Antibody Fv variants against a bacterial translation initiation factor

The target is a bacterial translation initiation factor, or possibly one domain of it. The site takes in its proline-rich N-terminal tail, a face of beta strands and the neighboring loops. All structures and outcomes here are model predictions, and experiments might show something different.

Target sequence: MQPASPPAIRIGRQTAGRGGKGVTVVVGLPLAGPQLEELCKTLKRKCGCGGTVRGRTIEIQGDQRDRLVAELLALGYRDVKKAGG

Starting design: VH: EVQLVESGGGLVQPGGSLRLSCAASGFTFSNEDMNWVRQAPGKGLEWVGEIAVKKNNYTTHYAESVKGRFTISRDDSKNSLYLQMNSLKTEDTAVYYCARAVKFHSHPTGLTIYFDPWGQGTTVTVSS VL: DIVMTQTPLSLSVTPGQPASISCKSSQSLMQSNGKNSLNWVLQKPGQSPQRLIYEASNRFSGVPDRFSGSGSGTDFTLKISRVEAEDVGVYYCMQTFDAPTFGQGTKLEIK

The predicted pose of the binder on its target:
Amino acid sequence: MQPASPPAIRIGRQTAGRGGKGVTVVVGLPLAGPQLEELCKTLKRKCGCGGTVRGRTIEIQGDQRDRLVAELLALGYRDVKKAGG
Amino acid sequence: EVQLVESGGGLVQPGGSLRLSCAASGFTFSNEDMNWVRQAPGKGLEWVGEIAVKKNNYTTHYAESVKGRFTISRDDSKNSLYLQMNSLKTEDTAVYYCARAVKFHSHPTGLTIYFDPWGQGTTVTVSS
Amino acid sequence: DIVMTQTPLSLSVTPGQPASISCKSSQSLMQSNGKNSLNWVLQKPGQSPQRLIYEASNRFSGVPDRFSGSGSGTDFTLKISRVEAEDVGVYYCMQTFDAPTFGQGTKLEIK
Repeated sequence: MQPASPPAIRIGRQTAGRGGKGVTVVVGLPLAGPQLEELCKTLKRKCGCGGTVRGRTIEIQGDQRDRLVAELLALGYRDVKKAGG
Repeated sequence: EVQLVESGGGLVQPGGSLRLSCAASGFTFSNEDMNWVRQAPGKGLEWVGEIAVKKNNYTTHYAESVKGRFTISRDDSKNSLYLQMNSLKTEDTAVYYCARAVKFHSHPTGLTIYFDPWGQGTTVTVSS
Repeated sequence: DIVMTQTPLSLSVTPGQPASISCKSSQSLMQSNGKNSLNWVLQKPGQSPQRLIYEASNRFSGVPDRFSGSGSGTDFTLKISRVEAEDVGVYYCMQTFDAPTFGQGTKLEIK
């Protein structure tokens, strides 16, 4: 059983099954529904990349991890961590 | 022992209000997102809503069936979760459970979520 | 909201025989990492719900190995290889891909 604590918002990269470029995935957001869609639109605009909401996560095309950490911190999220290298 | 105990259920008339409490013990309550789930008599489980921890600004989300009428809050100093129910309808009659959401990263790009534990439930009856 | 549809809604099984419960979601529950945000929950008569399986196929500690979960995307199955009297109750699938929703429940009885 994992320790019971909500994790940080993590920004990781997913390349498996994606045919090359991959996506950056924002996981652990405390958002849902319209608020999540609105954030997705904002992040797509800030990164100049395609993206979509997948459940309670946001996918942005390419490797945008550093940019997304900066953008989420600027938007007021406090516990945001880059995952992976 | 990790434990959740609901209280505050009872009989109330349509249009009335009721406040439920859920007392937590055996874990660091302030670190855990919390949920309410209800079950109408003879029916299945229905998620009511959730509340996040302090670092996520206690953000709440609700099922459409209760949005605008129910408010979830928490008092981390008392290890307590609350459900304020206003403008009650007969279809709100149910056993109400609180549940802890266990959340962890299984991969850099994935989050595992399940409910554990569930409380024992408290019964709300909305009737004329 | 993601709609979860269970079949059958009621199941009567001779002790020692297998049981199978289907759960279908109105949209894929697969996360970016390929894992499925699907739980199975059991409510025994007169009790509160209890955890059974997470991420479609992972049994919680204390759950007998006669319980197995499978499936991906929109189609999921819970199987009990040999039903015992203690297995009676209502089984729910629950998705956590988005705001949680439950299937209608499948009542398992011994005949």

Numbering is sequential along each chain and follows no antibody scheme. Binder residues are marked VH or VL.

At the start, all three VH CDRs meet the target's tail, and CDR-H3 extends onto the strands. VH E50 and VH K55 form salt bridges with target R56 and D79, respectively, while VL F97 lies along target R54 to R56. This design is the first running best.

Design 1. With VH H105Y, the modelled interface improves greatly. In CDR-H3, the histidine rests against target P7, R10 and V27 and hydrogen-bonds to the A8 backbone. The tyrosine keeps only R10 of these and reaches target A83. A larger aromatic face may suit the arginine, though the contacts alone do not explain so large a gain. The edit is carried forward in the new running best.

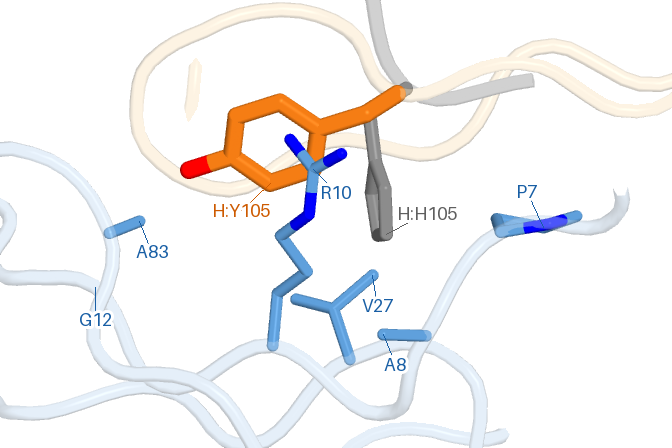
VH H105Y near target P7, A8, R10, V27 and A83, with the old side chain gray, the new one orange and target residues blue. Here and below, any dashes link polar atoms that lie close in one sampled model; only those that persist from model to model count as bonds in the text.

Design 2. The combination of VH E32I, F104K and T109D is computed to be unfavorable. In CDR-H1, VH I32 trades a glancing contact with target A4 for packing against P3, and VH G26 and R100 also gain tail contacts. VH 104 has no lasting contact before or after. VH D109 keeps the hydrogen bond to target Q14 but loses the threonine's packing across G12, R13, Q14 and V25. That loss is a plausible cause, though it is not isolated. The running best stands.

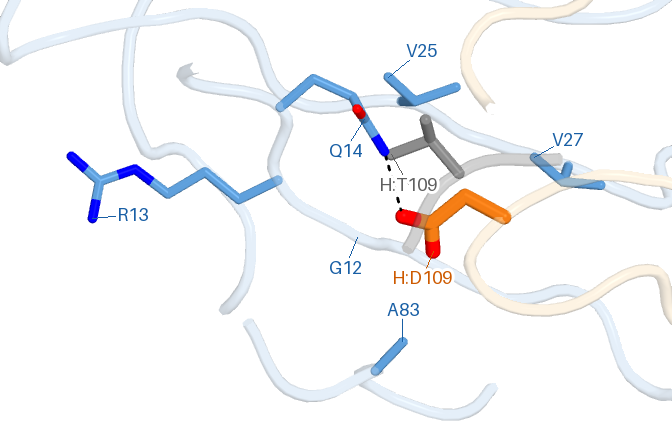
VH T109D with target G12, R13, Q14 and V25.

Design 3. VH Y105S, VL F97M and VL D98E go in together, and the modelled interface deteriorates sharply. No reliable pose emerges, so the new contacts are unknown. The edits remove one ring from target R10 and A83 and another from target R54 and G55, which probably matters more than changing the lightly engaged VL D98. None is kept.

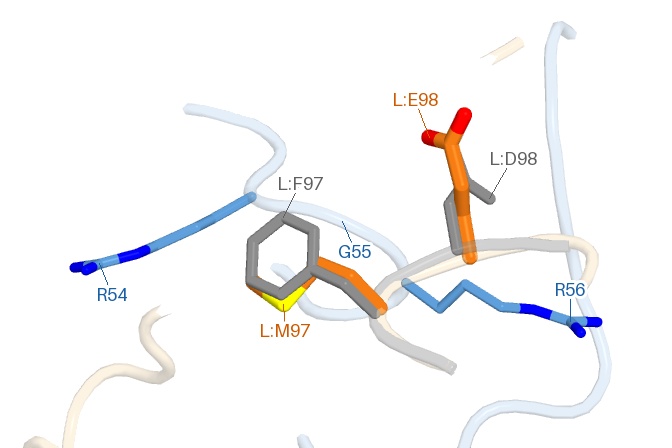
VL F97M and D98E, overlaid on the earlier design's pose, beside target R54, G55 and R56.

Design 4. VH N56Y leaves the modelled interface about level with the running best. The CDR-H2 asparagine touches target P30, and the tyrosine adds I9, but neighboring VH K55 stops packing against target P6. Gain and loss may cancel, and design 1 remains the running best.

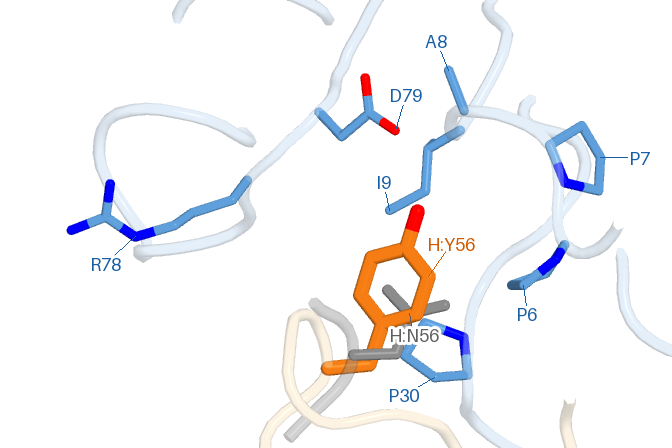
VH N56Y among target P6, I9 and P30.

Design 5. VH N56I is computed to be strongly unfavorable. Like tyrosine, isoleucine keeps target P30, adds I9 and costs VH K55 its packing with target P6, so the contacts do not explain the difference. Its beta-branched shape or lack of a polar group may fit this loop poorly. The edit is dropped.

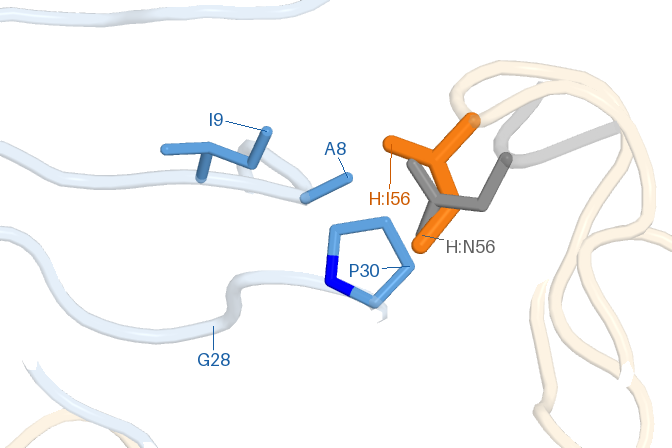
VH N56I beside target A8, I9, G28 and P30.

Design 6. VH E32F is computed to be roughly neutral. Where the glutamate only grazes target A4, the ring lies against P3 and A4. VH R100 also gains target P3, while VH K55 loses its packing with target P6. The tail contacts seem to be redistributed without net benefit, and the running best is unchanged.

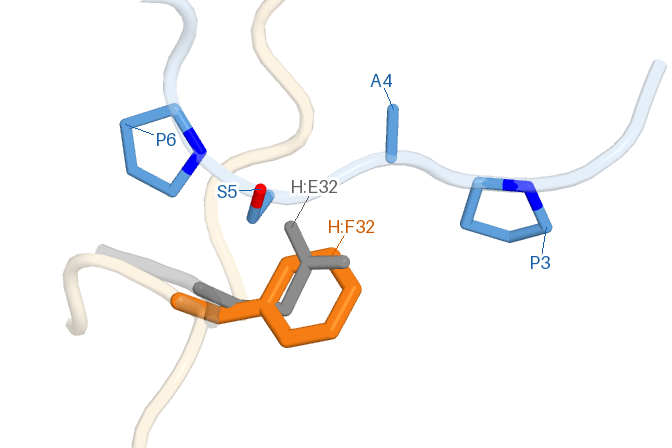
VH E32F along target P3, A4, S5 and P6.

Design 7. With VH L111N, the modelled interface deteriorates markedly. Both side chains contact target V27 from CDR-H3, but the pose shifts. A polar amide is probably a poor partner for valine, whereas leucine offers a nonpolar surface that may steady the loop. Leucine stays.

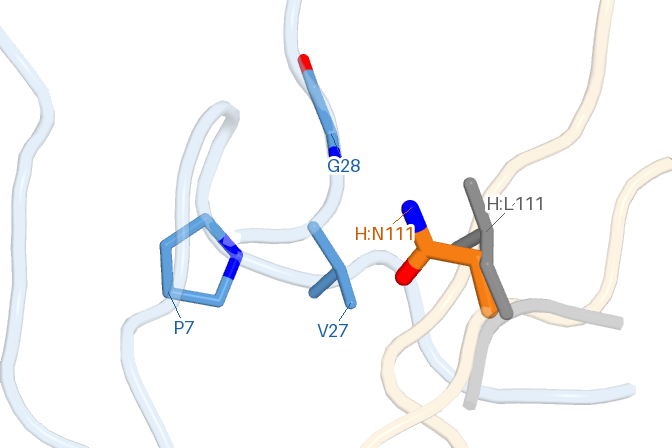
VH L111N with target P7, V27 and G28.

Design 8. The edit VH N56R is computed to be unfavorable. Arginine retains the contact with target P30 and adds a hydrogen bond to the P7 backbone, so lost contacts do not account for the result. Confining a long, charged side chain may cost more than the bond returns. The edit is set aside.

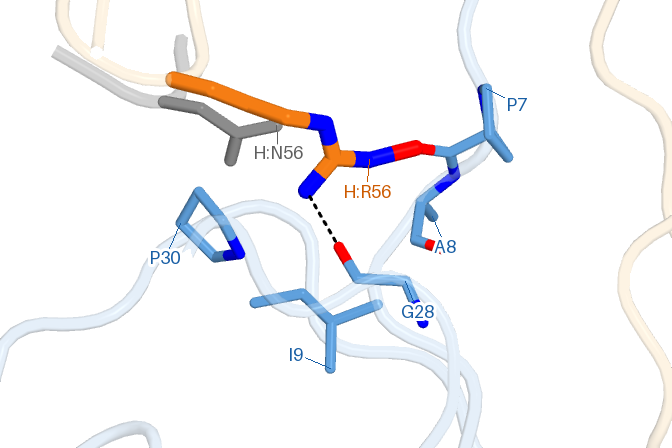
VH N56R near target P7, I9 and P30.

Design 9. Under VH F104L, Y105I and Y114N, all in CDR-H3, the modelled interface deteriorates severely. The variant cannot be placed on the target with confidence. Of the three original residues, only VH Y105 holds steady contacts in the running best, with target R10 and A83. Its loss is the likeliest cause, although the other rings may support the loop's shape. Design 1 is still the running best.

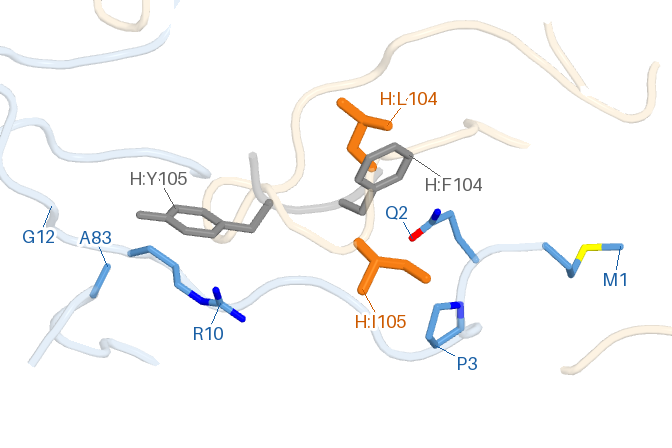
VH Y105I and F104L, superposed on the earlier design's pose, with target M1, Q2, P3, R10 and A83.

Design 10. VH E32Y is computed to be favorable. The glutamate's faint contact with target A4 gives way to tyrosine packing against S5. Elsewhere, VH H61 gains a hydrogen bond to the target A32 backbone, VH Y105 meets target P7 and VL D98 meets target G55, while VH K55 loses its packing with target P6. Since phenylalanine is neutral here, the hydroxyl may help the tail settle differently, although it shows no hydrogen bond to the target. The running best now carries VH H105Y and E32Y.

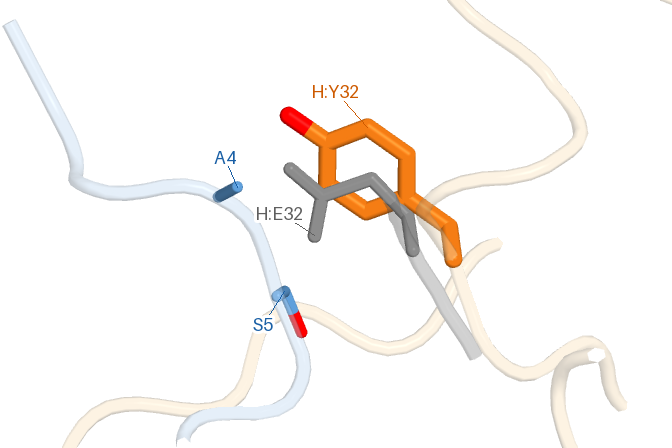
VH E32Y next to target A4 and S5.

Design 11. Together, VH E50L, K103R and Y105R are computed to be highly unfavorable. There is no dependable pose to inspect. In the running best, VH E50 pairs with target R56, VH K103 holds target S5 and P6, and VH Y105 covers target P7 and R10. Leucine cannot form the salt bridge, and VH R105 would put like charge beside target R10. Either could contribute, and all three edits are discarded.

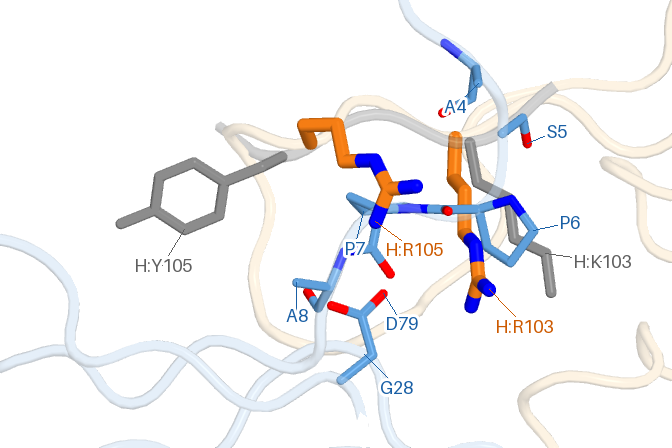
VH K103R and Y105R, placed on the earlier design's pose, near target S5, P6, P7 and A8.

Design 12. The modelled interface deteriorates steeply with VH Y105T. Threonine still touches target P7 and R10, but VH T109 loses its packing against target R13 and Q14 and its hydrogen bond to Q14. This suggests that the large ring helps position the rest of CDR-H3 over the strands. Tyrosine is retained.

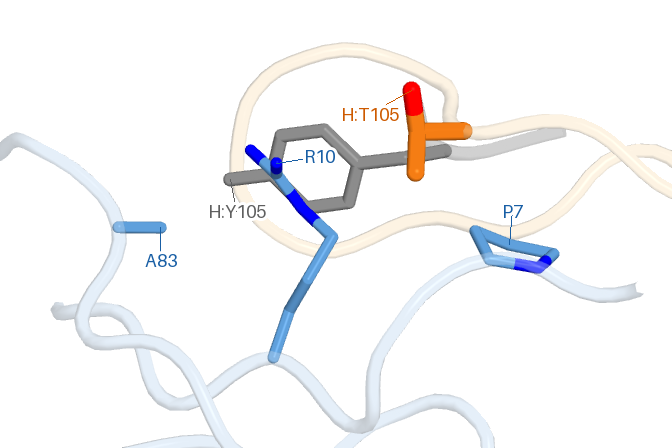
VH Y105T with target P7, R10 and A83.

Design 13. VH D33E, in CDR-H1, is computed to be unfavorable. The aspartate sits against target P6, which the glutamate only brushes. VH K55 also loses packing with target D79, though VH N31 gains target S5. As the charge is the same, the extra length probably spoils the fit. Design 10 remains the running best.

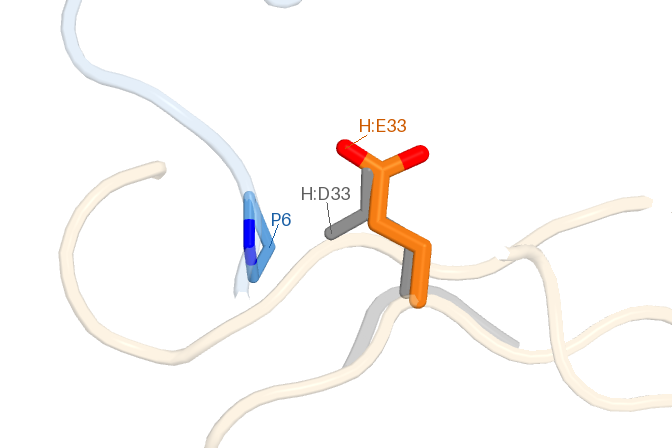
VH D33E beside target P6.

Design 14. With VL F97L, the modelled interface deteriorates. In CDR-L3, leucine preserves the contact with target G55 and the main-chain hydrogen bond with R56, but it no longer reaches R54. VH T109 also loses its hydrogen bond to target Q14. A flat ring likely covers the arginine better than leucine can, and phenylalanine stays.

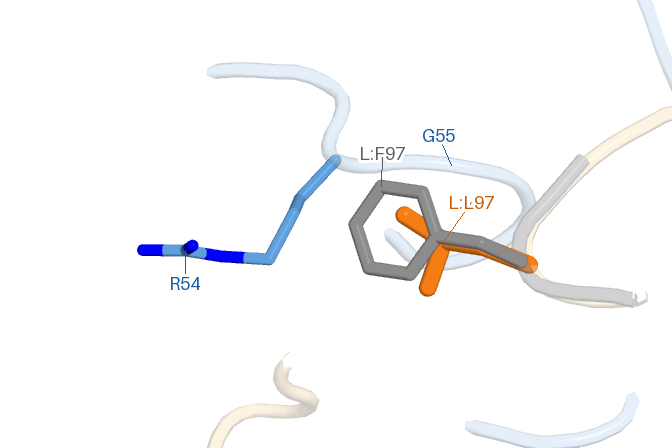
VL F97L against target R54 and G55.

Design 15. VH N56Y, VH F104V and VL A99L are combined, and the modelled interface improves. Where asparagine touches only target P30, VH Y56 also covers P7, A8 and I9 and hydrogen-bonds to the backbones of I9 and R78. VH V104 keeps target Q2 and adds A4. VL L99 replaces alanine's marginal contact with target R56 by packing against A32. VH V53 and K55 move from target P6 to P7, VH N31 picks up target P6, and VH H61 loses its hydrogen bond to target A32. VH N56Y alone is neutral on the earlier background, so no single edit can take the credit. All three are carried forward.

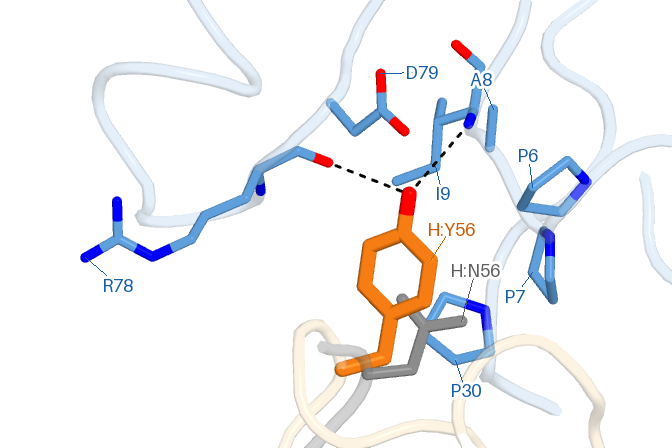
VH N56Y among target P7, A8, I9, P30 and R78.

Design 15 is the best overall, carrying VH E32Y, N56Y, F104V and H105Y with VL A99L. Its interface is predicted with confidence and is computed to be far more favorable than that of the start.

Final design: VH: EVQLVESGGGLVQPGGSLRLSCAASGFTFSNYDMNWVRQAPGKGLEWVGEIAVKKYNYTTHYAESVKGRFTISRDDSKNSLYLQMNSLKTEDTAVYYCARAVKVYSHPTGLTIYFDPWGQGTTVTVSS VL: DIVMTQTPLSLSVTPGQPASISCKSSQSLMQSNGKNSLNWVLQKPGQSPQRLIYEASNRFSGVPDRFSGSGSGTDFTLKISRVEAEDVGVYYCMQTFDLPTFGQGTKLEIK

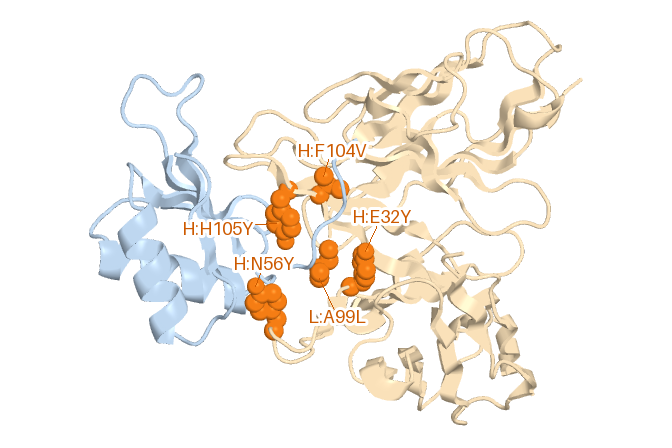
The whole final complex, with the target pale blue, the binder pale orange and the side chains that differ from the start as orange spheres.

Against this target, the predictions favor a CDR-H3 that lies closely across the strands. The clearest preferences are tyrosine at VH 105, against target R10, and nonpolar leucine at VH 111, against target V27. Threonine at VH 109 supplies both packing and a hydrogen bond to target Q14, although it is changed only alongside other edits. At the tail, the predictions favor tyrosine at VH 32 and the short aspartate at VH 33. At target R54, they favor the ring of VL F97.

VH Y56, VH V104 and VL L99 are supported only as a set. The salt bridges from VH E50 to target R56 and from VH K55 to target D79 are present in both the starting and final models, but neither is tested alone.

The predictions disfavor threonine at VH 105, and every combination that removes that ring also fares poorly. They likewise argue against a polar amide at VH 111, isoleucine or arginine at VH 56, a longer acid at VH 33 and leucine at VL 97. An added contact is not enough by itself: the favored side chains appear to suit their own patch of the target while keeping the surrounding loops well seated.